Designing a helical minibinder for an HxlR family transcriptional regulator

Target, an HxlR family transcriptional regulator from Bacteroidota: MENNENCKIELDDIGFVLKVLGGKWKLYILTSLYFEKKRFKQLERDVIGISPKMLIKELKELEAVGIVNRHTINTVPITVEYSLTENGLTLKPILGQMKQWAVQFKQQLKSDNQ

Starting design, a minibinder of 75 residues: PTLAERIVEQFKGLTLEDAQLAAYDIFAVEEMQALERMEAEGKSEEEKDRALDEMDAQLSEALPELKRIIAERDQ

The two are predicted to dock like this:
């Protein structure tokens, strides 16, 4: 090997992940929408402890980055539905890997504390 | 008029469950619009939070009000 390439961690790329998925609520919202589209009341109930104010702010951000769709249906009364975009669905295997890591790491912590 | 009064007057004959669903959906539209308007106006984070907190309180008050109004209607 002529040189030993350093693996560079680009902090901008990790920072972008935090910008899109960071905070207390976004991963819970995405997990709720992973299975089916939801109305606002359903999301508010699924994401334990979120206020309507926080849910609106989080949904606006997820919509702005193109991960969540907001679909207003002209029923009487009006109906609003939220769902994952095609881009939002690409996060599914990533969340699966994060979950797998957490399961393994929690087992390691339990073994170390015995 | 309150959110509950608007719903009962505008959409007569709703069950309590349907009226509460409508309240949440109407609220979500109105709160999103309010947030978008305040951002366009350059409101501070504190101003936006105060206004949205007030709207959250109005939703919280509307749910038991709907229950009372519809119970009286159906008697």
């Amino acid at each position: 090997m002529e040189n030993n390439e350093n693996c560079k961690i680009e902090l901008d790329d990790i920072g972008f992940v935090l910008k899109v998925l960071g905070g207390k609520w976004k991963l819970y919202i995405l997990t709720s929408l992973y299975f089916e589209k939801k109305r606002f009341k359903q999301l508010e109930r699924d994401v334990i402890g979120i206020s309507p104010k926080m849910l609106i702010k989080e949904l606006k951000e997820l919509e702005a980055v193109g991960i969540v769709n907001r679909h207003t249906i002209n029923t009487v009364p009006i109906t609003v539905e939220y769902s994952l975009t095609e881009n939002g669905l690409t996060l599914k295997p990533i969340l699966g890997q994060m979950k797998q890591w957490a399961v393994q790491f929690k087992q390691q912590l339990k073994s170390d504390n015995q | 008029p309150t959110l509950a009064e608007r719903i009962v007057e505008q959409f007569k004959g709703l069950t309590l469950e349907d009226a509460q669903l409508a309240a949440y959906d109407i609220f979500a539209v109105e709160e999103m619009q309010a947030l978008e308007r305040m951002e366009a106006e350059g409101k501070s984070e504190e101003e936006k939070d105060r206004a949205l907190d007030e709207m959250d309180a109005q939703l919280s008050e509307a749910l038991p009000e709907l229950k009372r109004i519809i119970a009286e209607r159906d008697q």

The site on the target combines a hydrophobic patch (Phe40, Pro52 and Ile56), a loop and strand running through Pro77 to Val80, and many basic side chains, including Arg39, Lys41, Lys53, Lys57, Lys60 and Arg70. The starting binder lays helix 2 across this surface, while helix 3 meets target Pro52, Lys53 and Lys57. All structures and binding outcomes here are computational estimates, and none has been measured. Each trial makes substitutions in the baseline, the best design so far, and is compared with it.

Trial 1 makes L14Y, which is predicted to be binding-neutral. Binder Leu14 sits in the loop before helix 2 and rests against target Pro77, and tyrosine does the same. The larger ring appears to add little to a contact that leucine already makes, and the baseline keeps Leu14.

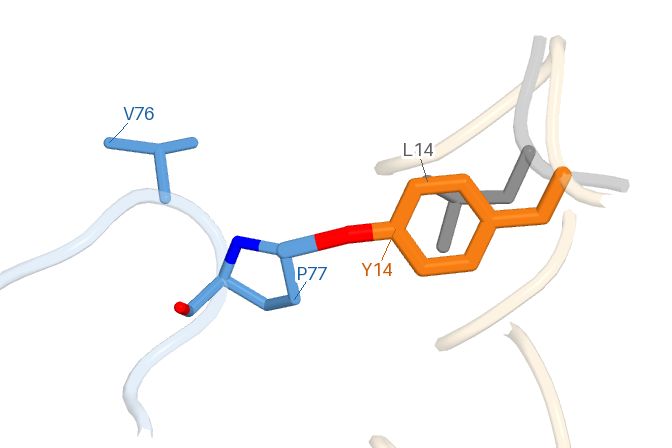
L14Y beside target Val76 and Pro77, with the old side chain in gray, the new one in orange and target residues in blue. Only one of the repeated predictions is pictured each time, with dashes for its possible hydrogen bonds; the text goes by what most predictions agree on, which may be fewer bonds.

In trial 2, the Q20Y substitution leaves predicted affinity about where it was. Gln20, on binder helix 2, only grazes target Lys41, and tyrosine engages it no further. The interface is otherwise unchanged, and the substitution is not kept.

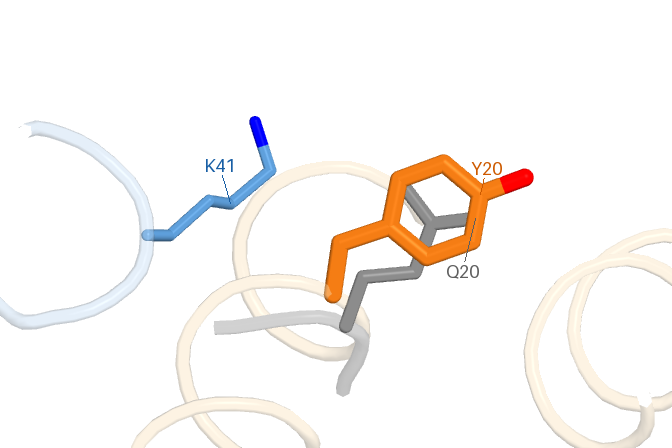
Q20Y beside target Lys41.

Trial 3 pairs L21D with E45S, and the computed call is better. On binder helix 2, Leu21 lies against target Lys41, whereas Asp21 forms salt bridges with both Lys41 and Arg39 and also packs against the arginine. On helix 3, Glu45 only brushes target Lys57, and Ser45 has no steady contact. Elsewhere, binder Asp49 gains a salt bridge to target Lys53, and binder Glu36 loses its bridge to Arg70. Placing an acid beside two basic residues is the likely source of the gain, though neither substitution is tested alone. Both enter the baseline.

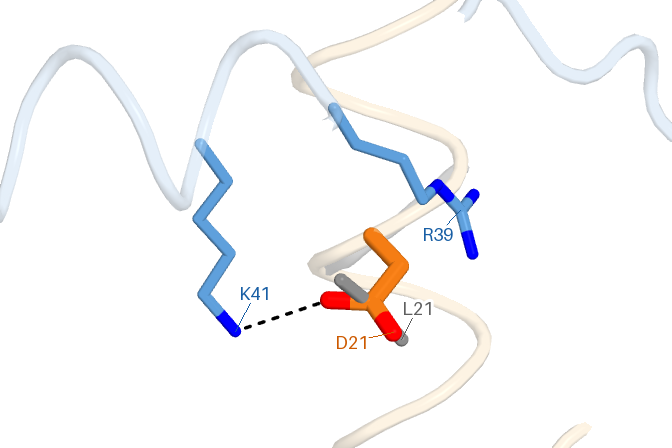
L21D beside target Arg39 and Lys41.

Trial 4 combines Q20M, E31R and E36V, which are predicted to hinder binding severely. All lie on binder helix 2, where Glu31 packs against target Ile56, Gln20 skims Lys41, and Glu36 skims Lys60 and Arg70. The variant cannot be placed reliably on the target, so its contacts are unknown. Removing two acids and adding an arginine plausibly suits this basic surface poorly. The baseline stands.

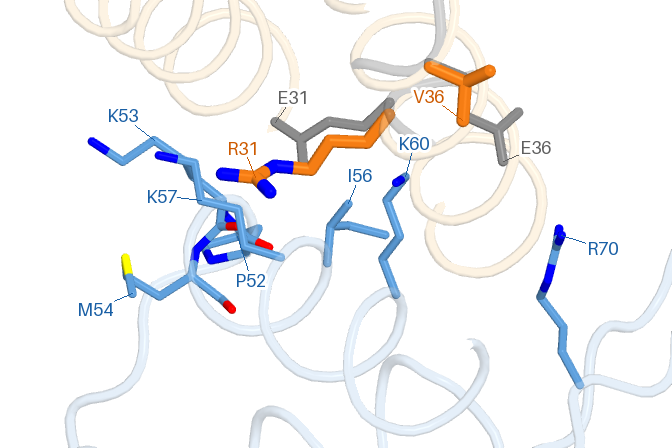
E36V and E31R, with the variant laid onto the earlier design's pose, near target Pro52, Lys53, Ile56, Lys60 and Arg70.

In trial 5, the E31Y, M32N and L59Y substitutions greatly compromise predicted affinity. In the baseline, binder Glu31 and Met32 both cover target Ile56, Met32 also reaches Lys60, and Leu59 on helix 3 rests on target Pro52. No dependable binding arrangement emerges for the variant. Two bulky rings may crowd the hydrophobic patch while asparagine withdraws nonpolar surface, but these effects cannot be separated. None is kept.

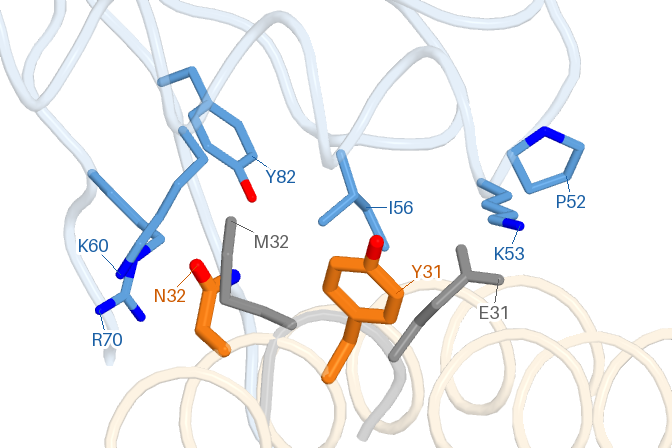
M32N and E31Y near target Pro52, Lys53, Ile56, Lys60, Arg70 and Tyr82.

Trial 6 makes Y24Q and D56W, and the computed call is far worse. Binder Tyr24 lies against target Phe40 and Lys41. Asp56, on binder helix 3, fits against target Pro52 and Lys53 and hydrogen bonds to the Lys53 backbone. The variant's position is uncertain, but tryptophan seems unlikely to fit where a short side chain approaches the backbone so closely, and losing the ring at 24 may add to the cost. Both are discarded.

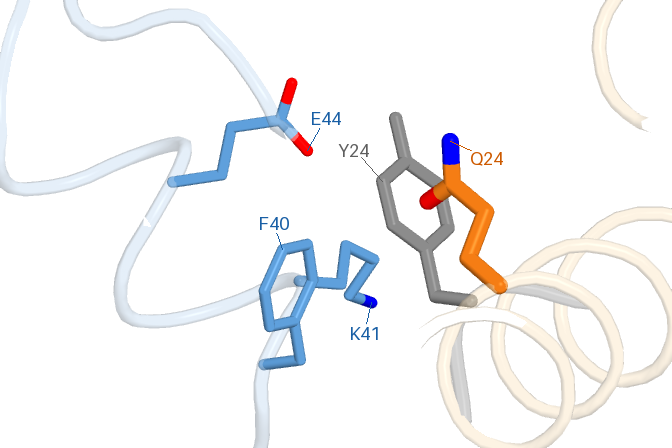
Y24Q beside target Phe40, Lys41 and Glu44.

Trial 7 brings E17P and L35V, which are expected to hinder binding heavily. Both are on binder helix 2, where Glu17 has only a glancing contact with target Lys41 and Leu35 packs along Lys60. The variant yields no trustworthy complex to inspect. Proline could disturb the helix, and valine is shorter and less suited to helices than leucine, so either may be responsible. The baseline is unchanged.

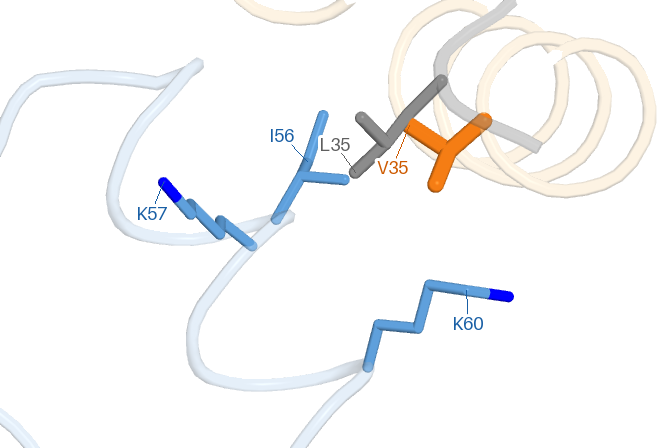
L35V beside target Ile56, Lys57 and Lys60.

In trial 8, the E31T substitution boosts predicted affinity for the target. Threonine keeps the contact that glutamate makes with target Ile56, and the packing around it shifts. Binder Phe27 now reaches Ile56, and binder Val29 meets target Ile78 and Val80. In exchange, binder Leu14, Asp21 and Met32 stop packing against target Pro77, Arg39 and Ile56, respectively. A compact, uncharged side chain probably lets helix 2 settle better on the hydrophobic surface. This gain belongs to a single substitution, and Thr31 joins the baseline.

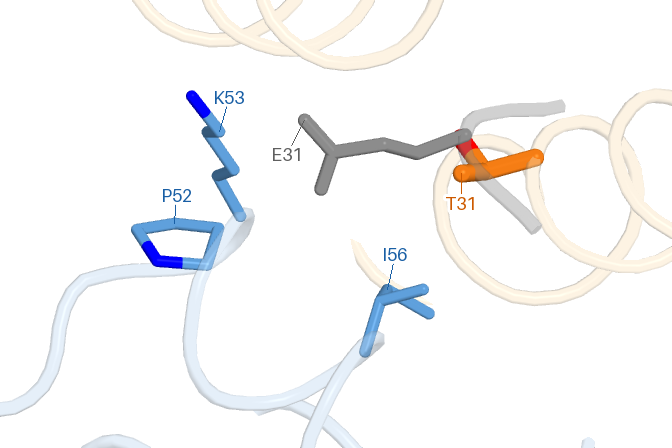
E31T beside target Pro52, Lys53 and Ile56.

Trial 9 combines F11A, Y24H and E47D, and the computed call is better. Binder His24 retains the tyrosine's packing against target Phe40 and Lys41, and turns a simple contact with Glu44 into a hydrogen bond. Ala11, on helix 1, gives up the phenylalanine's contacts with target Val76 and Pro77, while binder Leu14 returns to Pro77. Position 47, on helix 3, has no steady contact before or after. Binder Asp25 also gains a hydrogen bond to the target Val80 backbone, and binder Gln20 settles against target Lys41 as Asp21 loses its salt bridge there. The histidine offers a plausible explanation, but removing Phe11 could also help the binder reseat. All three are carried forward.

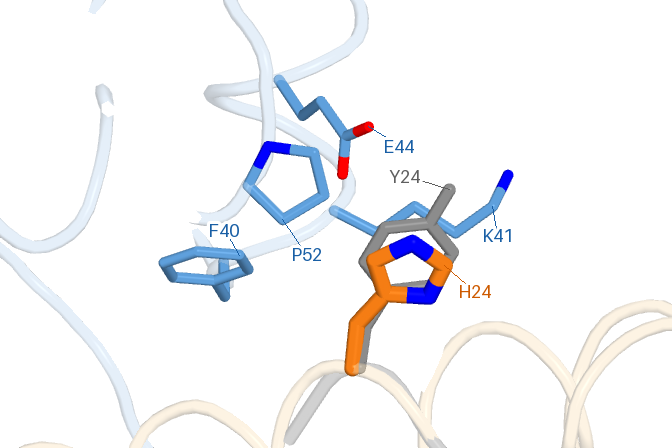
Y24H beside target Phe40, Lys41, Glu44 and Pro52.

Trial 10 makes D49N and L59R, which are predicted to hinder binding sharply. On binder helix 3, Asp49 bridges target Lys53 and Lys57, whereas neutral Asn49 scarcely reaches Lys57. Arg59 still contacts target Pro52, as leucine does, but binder Thr31 leaves target Ile56 and binder Asp56 loses its backbone hydrogen bond. Both substitutions make the helix more positive opposite the target's lysines, which may explain the loss. Neither is kept.

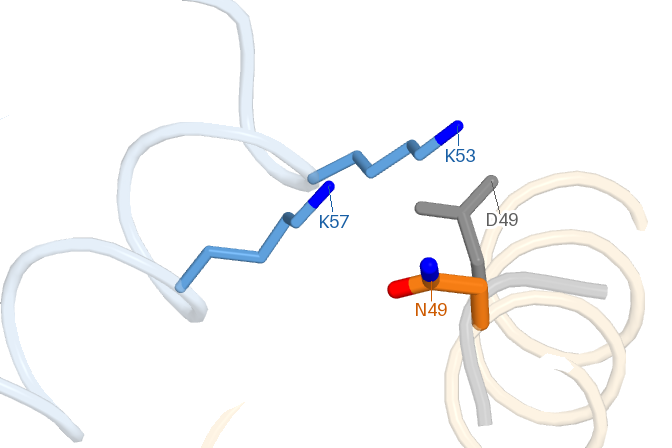
D49N beside target Lys53 and Lys57.

In trial 11, the E36I and L52F substitutions severely compromise modelled affinity. Binder Glu36 is again paired with target Arg70 in this baseline, and isoleucine cannot keep that salt bridge. Binder Leu52 fits among target Lys53, Ile56 and Lys57, while Phe52 misses Lys57. The binder also loses the Asp49 bridge and Asp56 hydrogen bond to target Lys53, along with the Gln20 contact. The ring may push helix 3 out of place, though its share is not isolated. The baseline stands.

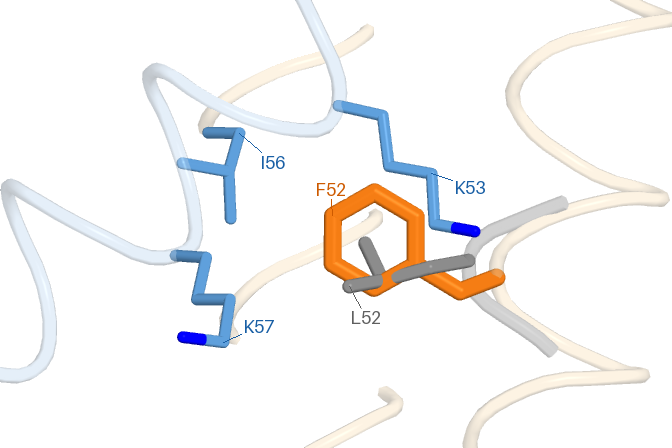
L52F beside target Lys53, Ile56 and Lys57.

Trial 12 makes D25S, and the computed call is no real difference. Asp25, on binder helix 2, forms a salt bridge with target Arg39, packs against Thr79 and Val80, and hydrogen bonds to the Val80 backbone. Serine only brushes Ile78 and Val80. Binder Asp21, however, takes up the bridge to Arg39, which may be why giving up so much costs so little. The baseline keeps Asp25.

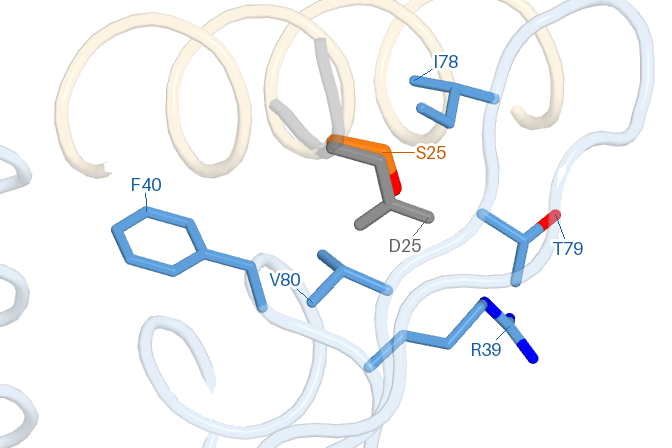
D25S beside target Arg39, Phe40, Ile78, Thr79 and Val80.

Trial 13 makes D25H, which is predicted to hinder binding greatly. Histidine packs against target Arg39, Phe40, Thr79 and Val80 but makes neither the aspartate's salt bridge nor its hydrogen bond. Binder Gln20 and Ile26 also come away from target Lys41 and Pro77. Since serine is tolerated, the likely problem is added bulk, with no neighboring acid stepping in at Arg39. Asp25 stays.

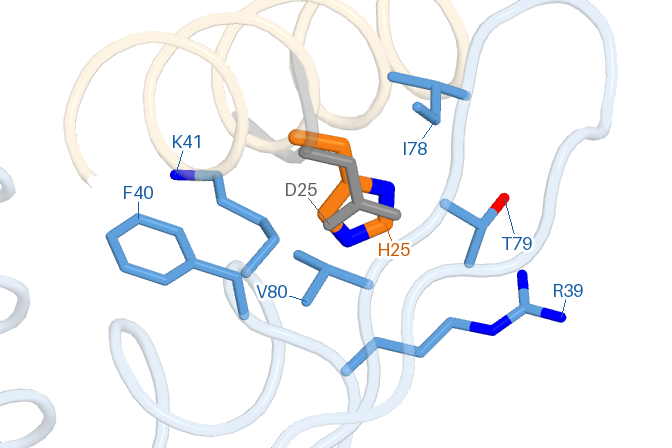
D25H beside target Arg39, Phe40, Lys41, Ile78, Thr79 and Val80.

In trial 14, the E36Q and E39P substitutions compromise predicted affinity. These glutamates, late in binder helix 2, form salt bridges with target Arg70 and Lys60, respectively. Gln36 hardly reaches Arg70, Pro39 has no steady contact, and binder Leu52 slips off target Ile56. Lost charge pairing and a proline within the helix could both contribute. Neither substitution is kept.

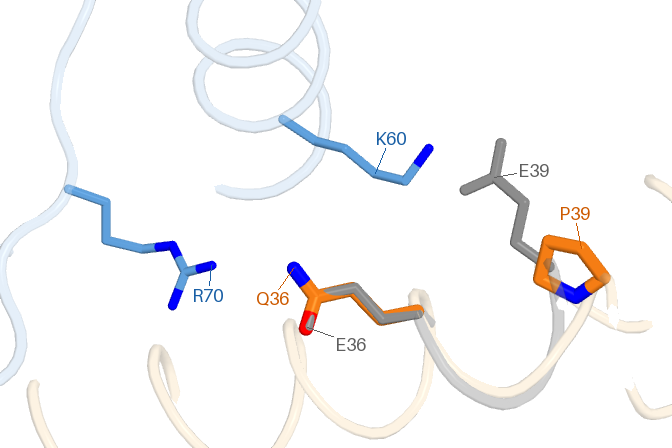
E36Q and E39P beside target Lys60 and Arg70.

Trial 15 makes A22N, and the computed call is far worse. Ala22, on binder helix 2, sits against target Pro77, and so does asparagine. Although binder Asp21 gains packing against target Lys41, binder Gln20 loses it, Ile26 leaves target Pro77, and Asp49 loses its bridge to target Lys53. A larger, polar side chain in this close contact seems to shift the whole binder. The baseline keeps Ala22.

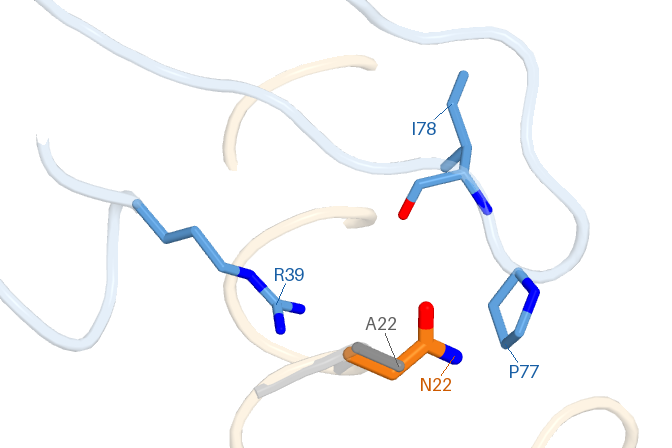
A22N beside target Arg39, Pro77 and Ile78.

Trial 16 combines A22V, A28F and L52F, which are expected to hinder binding severely. In the baseline, binder Ala22 meets target Pro77, Ala28 meets Phe40, and Leu52 lies among Lys53, Ile56 and Lys57. The variant has no reliable placement, so there are no new contacts to compare. Each substitution enlarges a residue already touching the target, which suggests crowding without singling out a position. All are discarded.

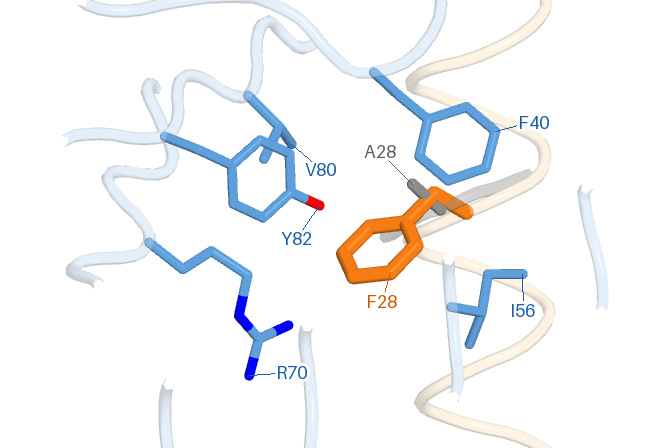
A28F beside target Phe40, Ile56, Arg70, Val80 and Tyr82.

The best design overall is the one from trial 9, carrying F11A, L21D, Y24H, E31T, E45S and E47D. It is predicted to bind far better than the start, and its interface is modelled with confidence.

Final design: PTLAERIVEQAKGLTLEDAQDAAHDIFAVETMQALERMEAEGKSSEDKDRALDEMDAQLSEALPELKRIIAERDQ

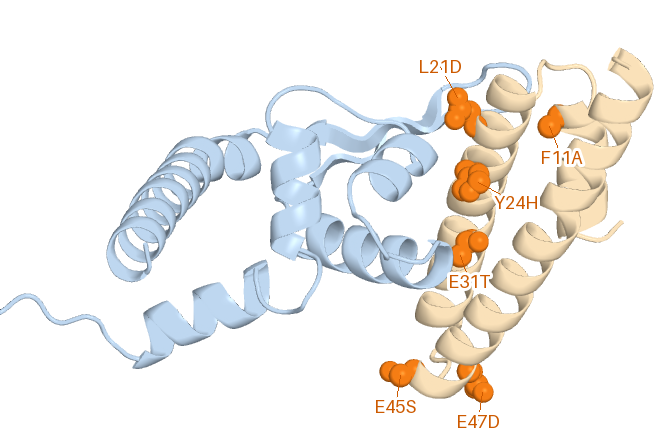
The whole final complex, with the target in pale blue, the binder in pale orange and side chains that differ from the start as orange spheres.

Against this target, the predictions favor a binder whose helix 2 presents compact side chains at the center of the interface: Ala22 against target Pro77, Ala28 against Phe40 and Thr31 against Ile56. Around them, binder Ile26, Phe27, Val29, Met32, Leu35, Leu52 and Leu59 supply nonpolar packing. A ring that can hydrogen bond appears to suit binder position 24, beside target Phe40 and Glu44, although histidine is only tested along with other substitutions.

The predictions also favor acids facing the target's basic residues: binder Asp25 at target Arg39, Glu36 at Arg70, Glu39 at Lys60, and Asp49, Asp53 and Asp56 around Lys53 and Lys57. Serine is tolerated at binder position 25, possibly because Asp21 can stand in, and tyrosine at 14 or 20 brings no predicted gain. The clearest things to avoid are asparagine at 22 and histidine at 25, each costly on its own. The combined substitutions argue, less directly, against added positive charge, large rings at closely packed positions and prolines in helix 2.